# Minibinder substitutions against a Coriobacteriia radical SAM protein

The target was a radical SAM core domain-containing protein from Coriobacteriia, possibly a single domain of it.

Target sequence: MVVRVRYVCYPVTTLGPGERLGIWVSGCSRSCPGCMSPELRESVATDEVPVDELLGAVRSRRDRYDGVTISGGEPFDQASELAELVRGLRELTDHVLVYTGYRREELEADASRAAALEGVDVLIDGPYERGLDDGRGIRGSANQRVWRLSANAGDFDYEGAERATQSFVFDDVVFMAGLT

Starting minibinder sequence: GSRYIHALFAPAEDLDDDDDDKAQERPEEAVKRMVEIRKKYLREGTPESLETLERFSLLFWIMERKYRALEAQQ

Folding the sequences together gives this model.
């Protein structure tokens, strides 16, 4: 299977508890005004990565991670690939957090998307709405919901934690991750 | 209003929002620059440069992979 992935980064501490692996997919079928990551809406051929190759790379870096955060475009527009990716990631972590522009109810109504929820510990669902961005927690806006799908979600304050942005500088290039 | 960022690559010197065509080319430019930076850090071989390559190995890995894919399209 081939998944469309724009970025992979470790360590990420701004999108969930602990030192996390961050994976940002590309491609989004939604037309949301004020999209949070408009550059990730369209995918390109260079985003195509075999799921086994991605899993091999992250396993080679570390045998355990505090968590994995999957964001980007829309992860559930690649539901079969996401399901395979999540299954493999569970060998490396007990905490999988996924952002989606869909509502959970929409995911559960589609068999492949429902299957991709298996192994997800925290789902942050719903479209980003700029007018409802209250600047708190790691939801983008207050209309989005945090679903603790397993006990592994723990007691982290997903709705109220202080936001932060990481900036990683490599000479004249910057990679930024987090919320402002 | 607030900027909301899950992830962004950009040149350190500038975030030019006047030109959407330039914005579309920035990910490819960042890929090429990261490959050059990796080569530079390997040539330098200082403890700091090598530590950076090790710490961010996954980010450098995905950028190298994208660069090789770009070359194959030509």
């Amino acid at each position: 299977m081939v998944v469309r992935v724009r970025y992979v980064c470790y360590p990420v501490t701004t999108l969930g508890p602990g030192e996390r692996l961050g994976i940002w997919v590309s491609g989004c079928s939604r037309s949301c005004p004020g999209c949070m990551s408009p550059e990730l809406r369209e995918s390109v051929a260079t985003d195509e990565v075999p799921v086994d190759e991605l899993l091999g790379a992250v396993r080679s870096r570390r045998d355990r991670y505090d968590g994995v955060t999957i964001s980007g475009g829309e992860p559930f527009d690649q539901a079969s690939e996401l399901a395979e990716l999540v299954r493999g990631l569970r060998e490396l972590t007990d905490h999988v957090l996924v952002y989606t522009g869909y509502r959970r109810e929409e995911l559960e109504a589609d068999a492949s998307r429902a299957a991709a929820l298996e192994g997800v510990d925290v789902l942050i669902d719903g479209p980003y709405e700029r007018g409802l961005d209250d600047g708190r927690g790691i939801r983008g806006s207050a209309n989005q919901r945090v679903w603790r799908l397993s006990a592994n979600a723990g007691d982290f304050d997903y709705e109220g934690a202080e936001r932060a942005t990481q900036s990683f500088v490599f000479d004249d290039v910057v990679f930024m991750a987090g919320l402002t | 209003g607030s900027r909301y960022i899950h992830a962004l690559f950009a040149p350190a010197e500038d975030l030019d929002d006047d030109d959407d065509d330039k914005a579309q080319e920035r990910p490819e430019e960042a890929v090429k620059r990261m490959v050059e930076i990796r080569k530079k850090y390997l040539r330098e071989g200082t403890p700091e440069s090598l530590e950076t390559l090790e710490r961010f190995s996954l980010l450098f890995w995905i950028m190298e992979r994208k660069y090789r894919a770009l070359e194959a399209q030509q």

All structures were computed rather than measured, so every effect on binding is a prediction.

## 1. S2->L and A10->V

Relative to the running best, at this point the starting design, S2->L with A10->V was predicted to bind about the same. Binder S2, in the N-terminal loop, had only grazed target T180, and leucine found no stable partner. In the binder's strand, V10 kept the backbone hydrogen bond that A10 had made with target V174. Neither larger side chain added a contact of its own, and neither substitution was retained.

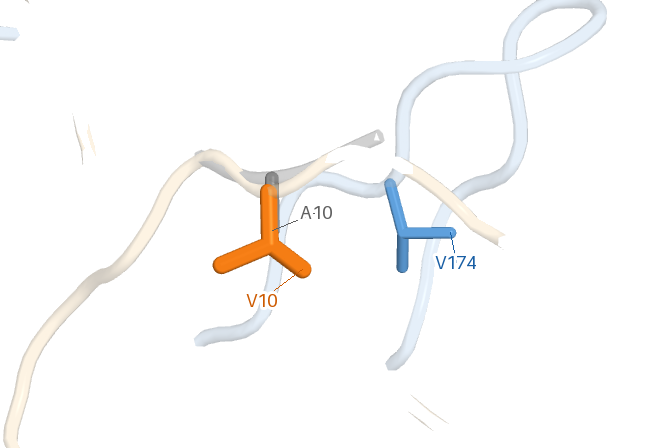
A10->V beside target V174, with the old side chain in gray, the new one in orange and target residues in blue. Here and below, any dashes link polar atoms that lie close in one sampled model; only those that persist from model to model count as bonds in the text.

## 2. F9->M

When F9->M was introduced, the predicted verdict for binding was improvement. Binder F9, in the strand, had rested against target Y7, V173, V174 and F175. Methionine kept all but V174 and added a hydrogen bond to Y7 involving the backbone. Elsewhere, binder H6 reached target L15 and binder P27 met target R6 and V44, although binder I5, Y41 and K66 each lost a hydrogen bond.

A flexible hydrophobic chain may have fitted this aromatic and aliphatic patch more easily than a rigid ring. This design became the running best.

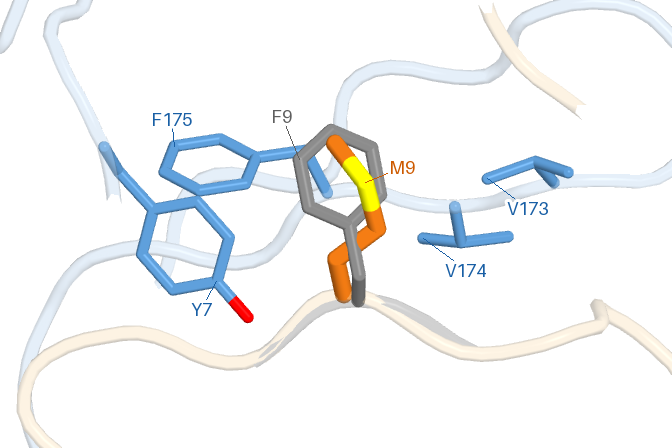
F9->M among target Y7, V173, V174 and F175.

## 3. S57->Q and K66->N

According to the model, S57->Q with K66->N likely diminished binding. Both positions lay in the binder's second helix. S57 had hydrogen-bonded to target R61, whereas glutamine only leaned against it. K66 had formed a salt bridge with target D47 and hydrogen bonds to the backbone of V5 and T46, while sitting near the like-charged R6. The shorter, neutral asparagine scarcely reached these residues.

Polar contacts disappeared at both sites, but the decline could not be assigned to either substitution. Both were discarded.

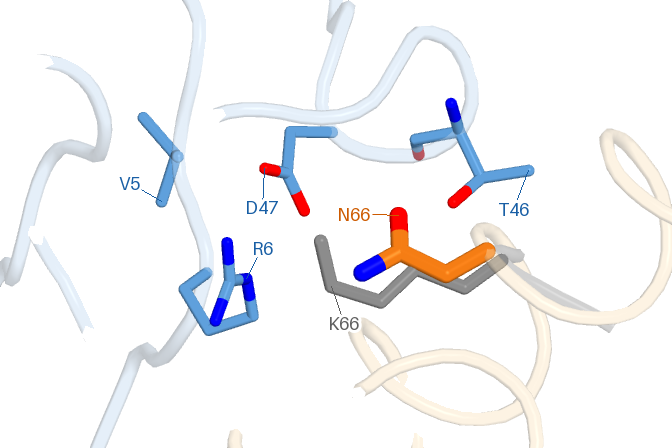
K66->N near target V5, R6, T46 and D47.

## 4. A10->V

Against the target, the A10->V variant was predicted to perform on par with the running best. Now tested alone and in the presence of binder M9, valine again preserved the backbone hydrogen bond to target V174 and added nothing. This strand position appeared to contribute through its main chain, which either residue could supply. A10 was kept.

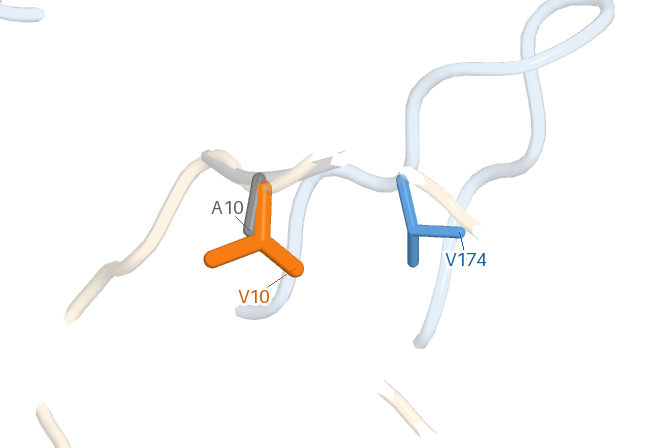
A10->V next to target V174.

## 5. Y4->R and K40->M

Compared with the running best, Y4->R with K40->M probably bound about equally in the model. Binder Y4, in the N-terminal loop, had contacted target M36, Y128, G140 and L179 and hydrogen-bonded to the G140 backbone. Arginine kept M36 and Y128 and gained a salt bridge with D133 and a hydrogen bond to the T180 backbone, but approached the positively charged R163.

In the binder's first helix, M40 replaced the lysine's salt bridge to target D171 with simple packing. The changes may have offset one another, or each may have mattered little. Neither was carried forward.

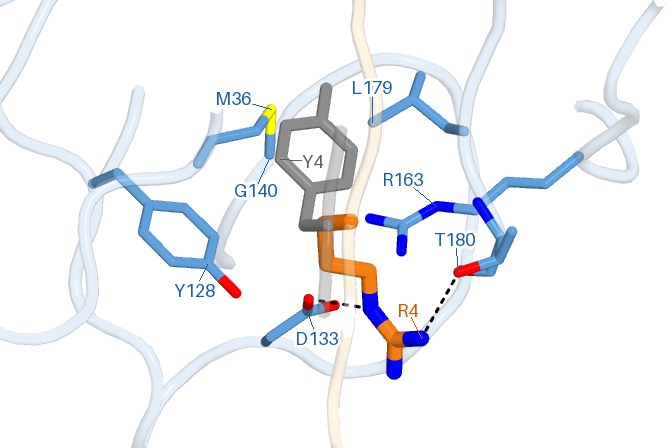
Y4->R with target M36, Y128, D133, G140, R163, L179 and T180.

## 6. P27->K and K40->E

With P27->K and K40->E introduced, the computed verdict was essentially no change in binding. Binder P27, in the first helix, had touched target R6 and V44. Lysine retained only R6, placing like charges together. E40 likewise turned the salt bridge with target D171 into a pairing of like charges.

Binder R33 formed a new salt bridge with D171, which may have compensated. The result suggested that the K40 salt bridge was dispensable, and the running best was unchanged.

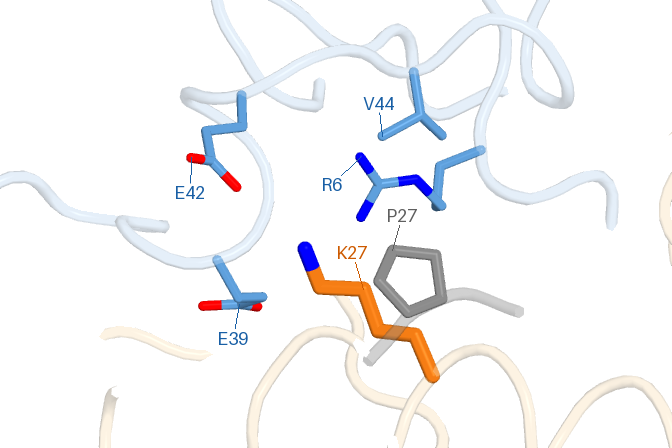
P27->K near target R6, E39, E42 and V44.

## 7. L8->R

The model indicated that L8->R likely had little effect on binding. Binder L8, in the strand, had touched target E39 and shared a backbone hydrogen bond with target M176. Arginine kept that bond and lay along M176, forming no salt bridge with E39 despite the complementary charge. As at binder position 10, the main chain seemed to matter more than the side chain. L8 was retained.

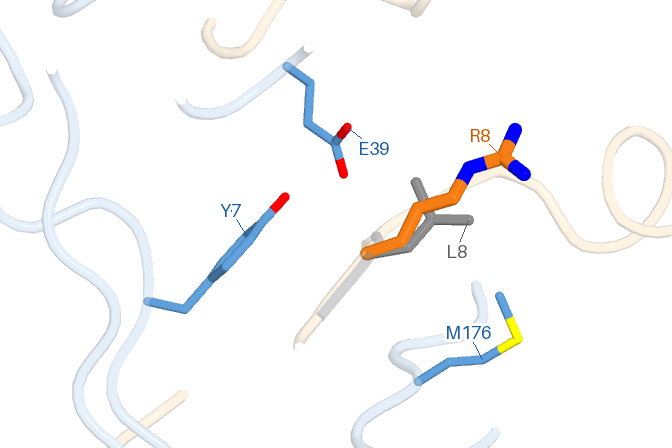
L8->R with target Y7, E39 and M176.

## 8. E54->R and L58->M

The variant carrying E54->R and L58->M was expected to perform about as well against the target as the running best. In the binder's second helix, E54 had made only marginal contact with target R61, and arginine had no lasting partner. Binder L58 had nestled among target V8, A57, V58 and R61, and methionine kept all but A57, consistent with a site that accepted either hydrophobic chain.

Binder W61 gained contact with target R61, while binder S57 lost its hydrogen bond to that residue without an evident net cost. Neither substitution was adopted.

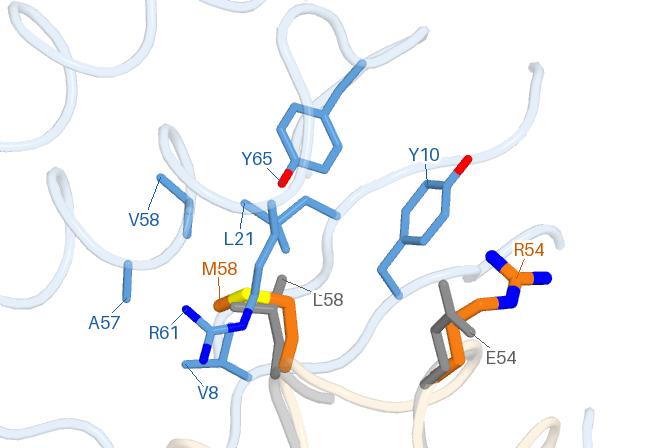
L58->M and E54->R with target V8, Y10, L21, A57, V58, R61 and Y65.

## 9. Y4->S

Relative to the running best, Y4->S was predicted to bind about the same. Serine gave up the tyrosine's contacts with target M36, Y128, G140 and L179. It instead hydrogen-bonded to target D133, R163 and the T180 backbone, and binder I5 settled against target M176.

Together with design 5, this suggested that the binder's N-terminal loop could trade aromatic packing for nearby polar partners. Y4 stayed in place.

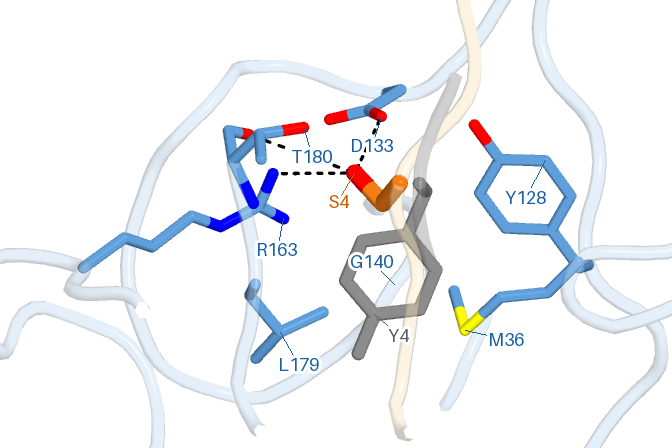
Y4->S with target M36, Y128, D133, G140, R163, L179 and T180.

## 10. E54->D

When E54->D was introduced, predicted binding was effectively unchanged. Shortening the acidic side chain removed its faint contact with target R61, and binder A69 also lost touch with target T46. Glutamate, arginine and aspartate had all failed to engage the target firmly from binder position 54, which therefore appeared peripheral. The substitution was not kept.

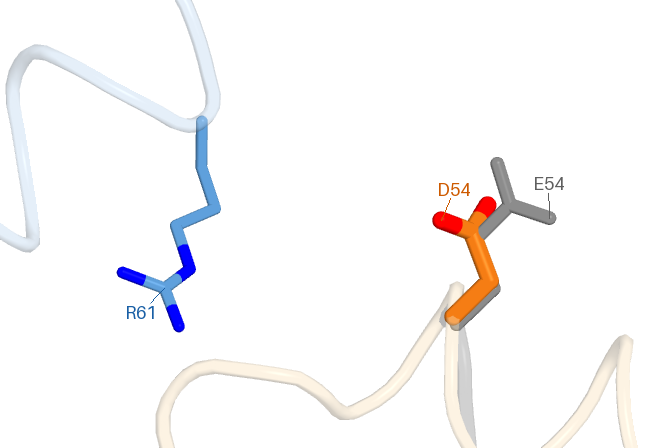
E54->D near target R61.

## 11. A12->K and P27->F

From the model's results, A12->K with P27->F likely enhanced binding. Binder A12, in the loop after the strand, had touched target D172 and shared a backbone hydrogen bond with it. Lysine preserved both interactions, added a hydrogen bond to the target D171 backbone and extended across V174. In the first helix, F27 kept the proline's contact with target R6 and exchanged V44 for Y7.

Binder Y41 regained its hydrogen bond to target D171 and binder R33 met D172, while binder L15, Q24 and M63 each lost a contact. Longer reach along the target's acidic turn and an aromatic ring beside R6 and Y7 were both plausible benefits, but the pairing did not separate them. Both substitutions joined M9 in the new running best.

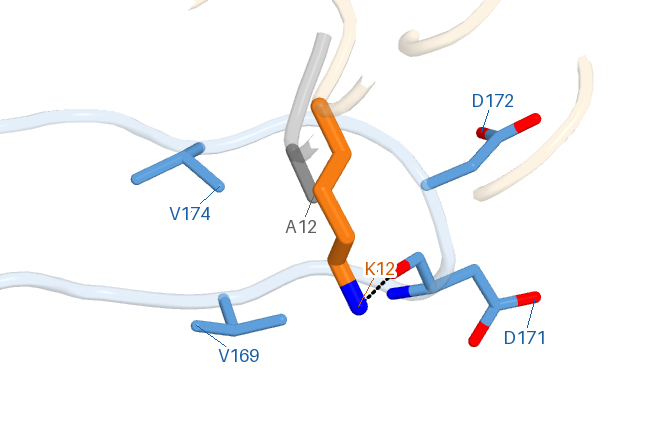
A12->K with target V169, D171, D172 and V174.

## 12. F60->V

Against the target, the F60->V variant was computed to perform on par with the running best. Binder F60, in the second helix, had touched target F170, and the smaller valine no longer did so consistently. Binder M34, I37, T52, F56 and L59 also surrounded F170, which may have made this ring redundant. Binder Q24 gained a hydrogen bond to target R6. F60 was retained.

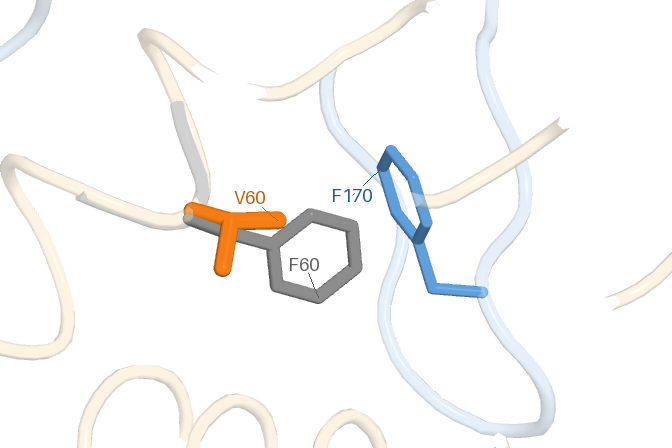
F60->V beside target F170.

## 13. L8->K and K66->I

Compared with the running best, L8->K with K66->I probably bound about equally in the model. Binder K8 lost the leucine's contact with target E39 but preserved the backbone hydrogen bond to M176, as arginine had. Binder I66 still touched target R6 but lacked the lysine's salt bridge to D47 and its hydrogen bonds to the V5 and R6 backbone.

Removing a positive charge beside R6 may have offset these losses, as may new contacts from binder Q24 to target R6 and binder I62 to target Y7. Neither substitution was carried forward.

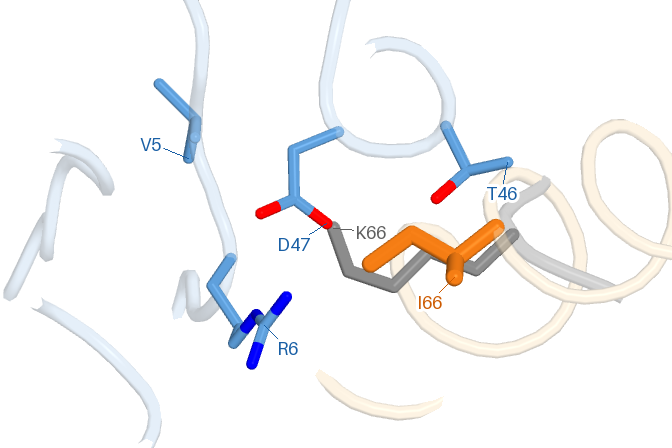
K66->I with target V5, R6, T46 and D47.

## 14. K66->T

With K66->T introduced, the predicted verdict was again no appreciable change. Threonine only brushed target T46 and D47, losing the lysine's salt bridge and hydrogen bonds along with its charge conflict with R6. The binder Q24 and I62 contacts of design 13 reappeared, and binder D20 formed a salt bridge with target R41.

A short polar residue was thus tolerated here, so loss of the lysine alone was an unconvincing explanation for design 3, although the background had since changed. K66 was kept.

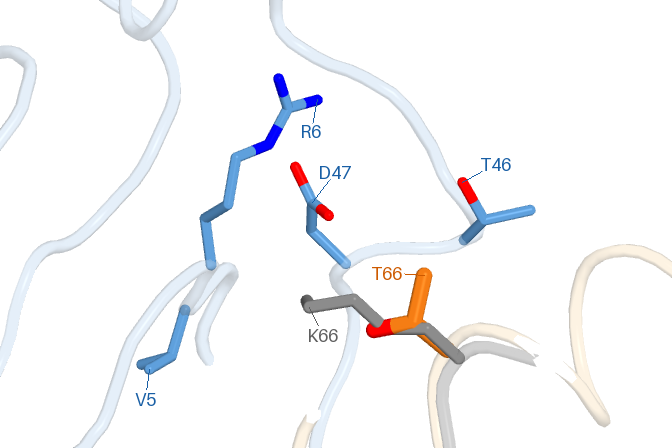
K66->T near target V5, R6, T46 and D47.

## 15. K12->I and K40->M

The model suggested that K12->I with K40->M left binding about the same. Binder I12 kept the backbone hydrogen bond to target D172 and the packing against D172 and V174, but lost the hydrogen bond to the D171 backbone. Binder M40 again touched D171 without a salt bridge, and binder Y41 disengaged from it.

These polar contacts with D171 therefore appeared nonessential. If position 12 had contributed in design 11, contact with V174, shared by lysine and isoleucine, was a likelier reason than charge. The running best was unchanged.

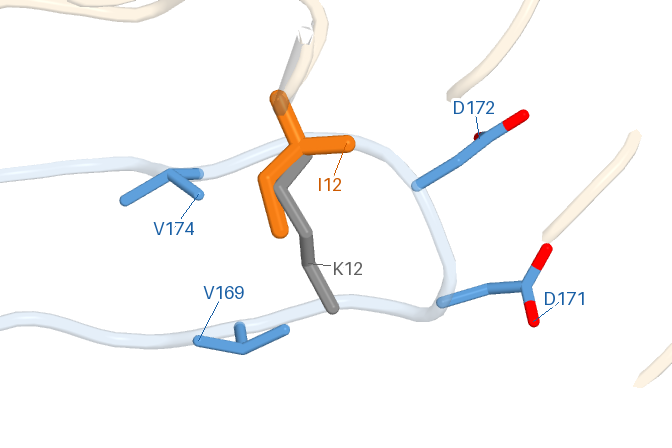
K12->I with target V169, D171, D172 and V174.

## 16. K66->I

The variant with K66->I alone was expected to match the running best against the target. Isoleucine again kept only the contact with target R6, while binder Q24, W61 and I62 gained contacts with target R6, V49 and Y7, respectively.

The tolerance seen in design 13 thus did not depend on L8->K. The lysine's attraction to target D47 may have been roughly balanced by repulsion from R6. The substitution was not adopted.

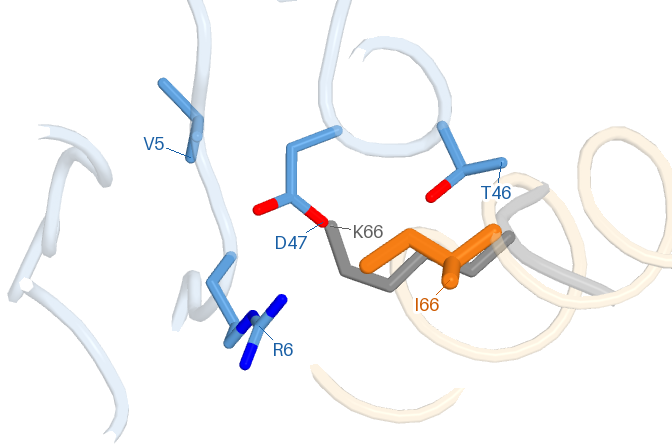
K66->I alongside target V5, R6, T46 and D47.

## 17. H6->D

Relative to the running best, H6->D was predicted to bind worse. Binder H6, just before the strand, had lain against target L15, Y99 and L179, hydrogen-bonded to S71 and shared a backbone hydrogen bond with G178. Aspartate kept none of these interactions and only skimmed target V174, F175 and M176.

The binder's pose shifted: I5 moved onto target Y7, F175 and M176, while M9 lost its contacts with target Y7. A short, charged side chain probably could not replace a ring that both filled a partly hydrophobic site and made a hydrogen bond there. H6 was retained.

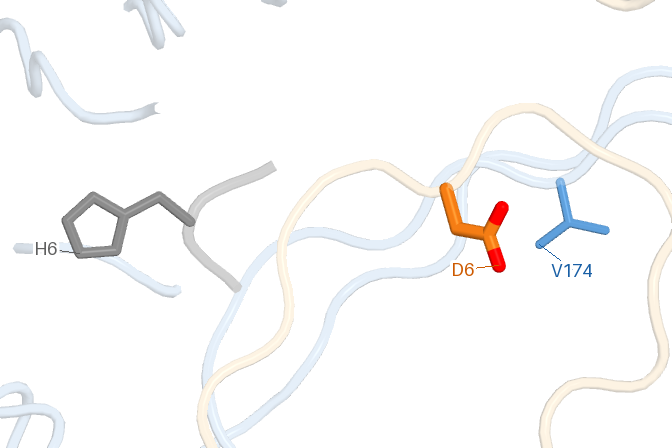
H6->D with target V174, shown with the old binder superimposed on the new pose.

## Final design and target preferences

The best design overall was design 11, which carried F9->M, A12->K and P27->F. It was predicted to bind better than the starting design, and its interface was modeled with confidence.

Final minibinder sequence: GSRYIHALMAPKEDLDDDDDDKAQERFEEAVKRMVEIRKKYLREGTPESLETLERFSLLFWIMERKYRALEAQQ

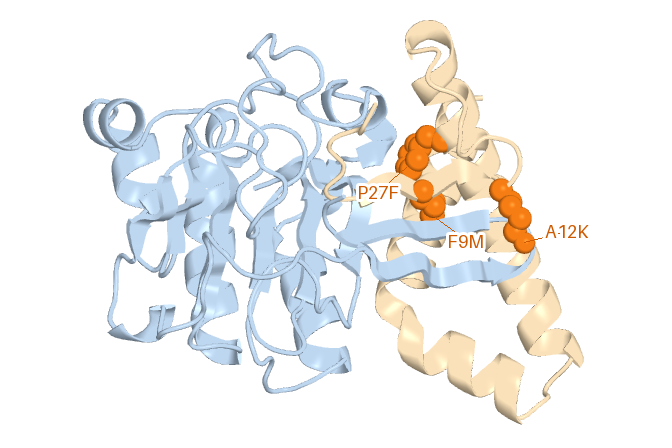
The final complex, with the target in pale blue, the binder in pale orange and side chains that differ from the start as orange spheres.

The predictions favored a binder whose backbone paired with the target from D172 to G178, through binder positions 6, 8, 10 and 12. Along that stretch, they favored histidine over aspartate at position 6 and methionine over phenylalanine at position 9, facing target Y7, V173 and F175. A longer side chain at position 12 and an aromatic ring at position 27 were favored as a pair.

The helices supplied mostly hydrophobic contacts, with binder M34, I37, F56 and L59 around target F170, and binder L58 and W61 against the target helix bearing A57. Of these, only L58 was varied, so their importance was inferred from the structure. Binder positions 2, 4, 8, 10, 40, 54 and 60 tolerated the replacements tried, as did position 66 with isoleucine or threonine, and salt bridges to target D171 and D47 appeared optional. The changes to avoid, according to the predictions, were aspartate at position 6 and the combination of S57->Q with K66->N.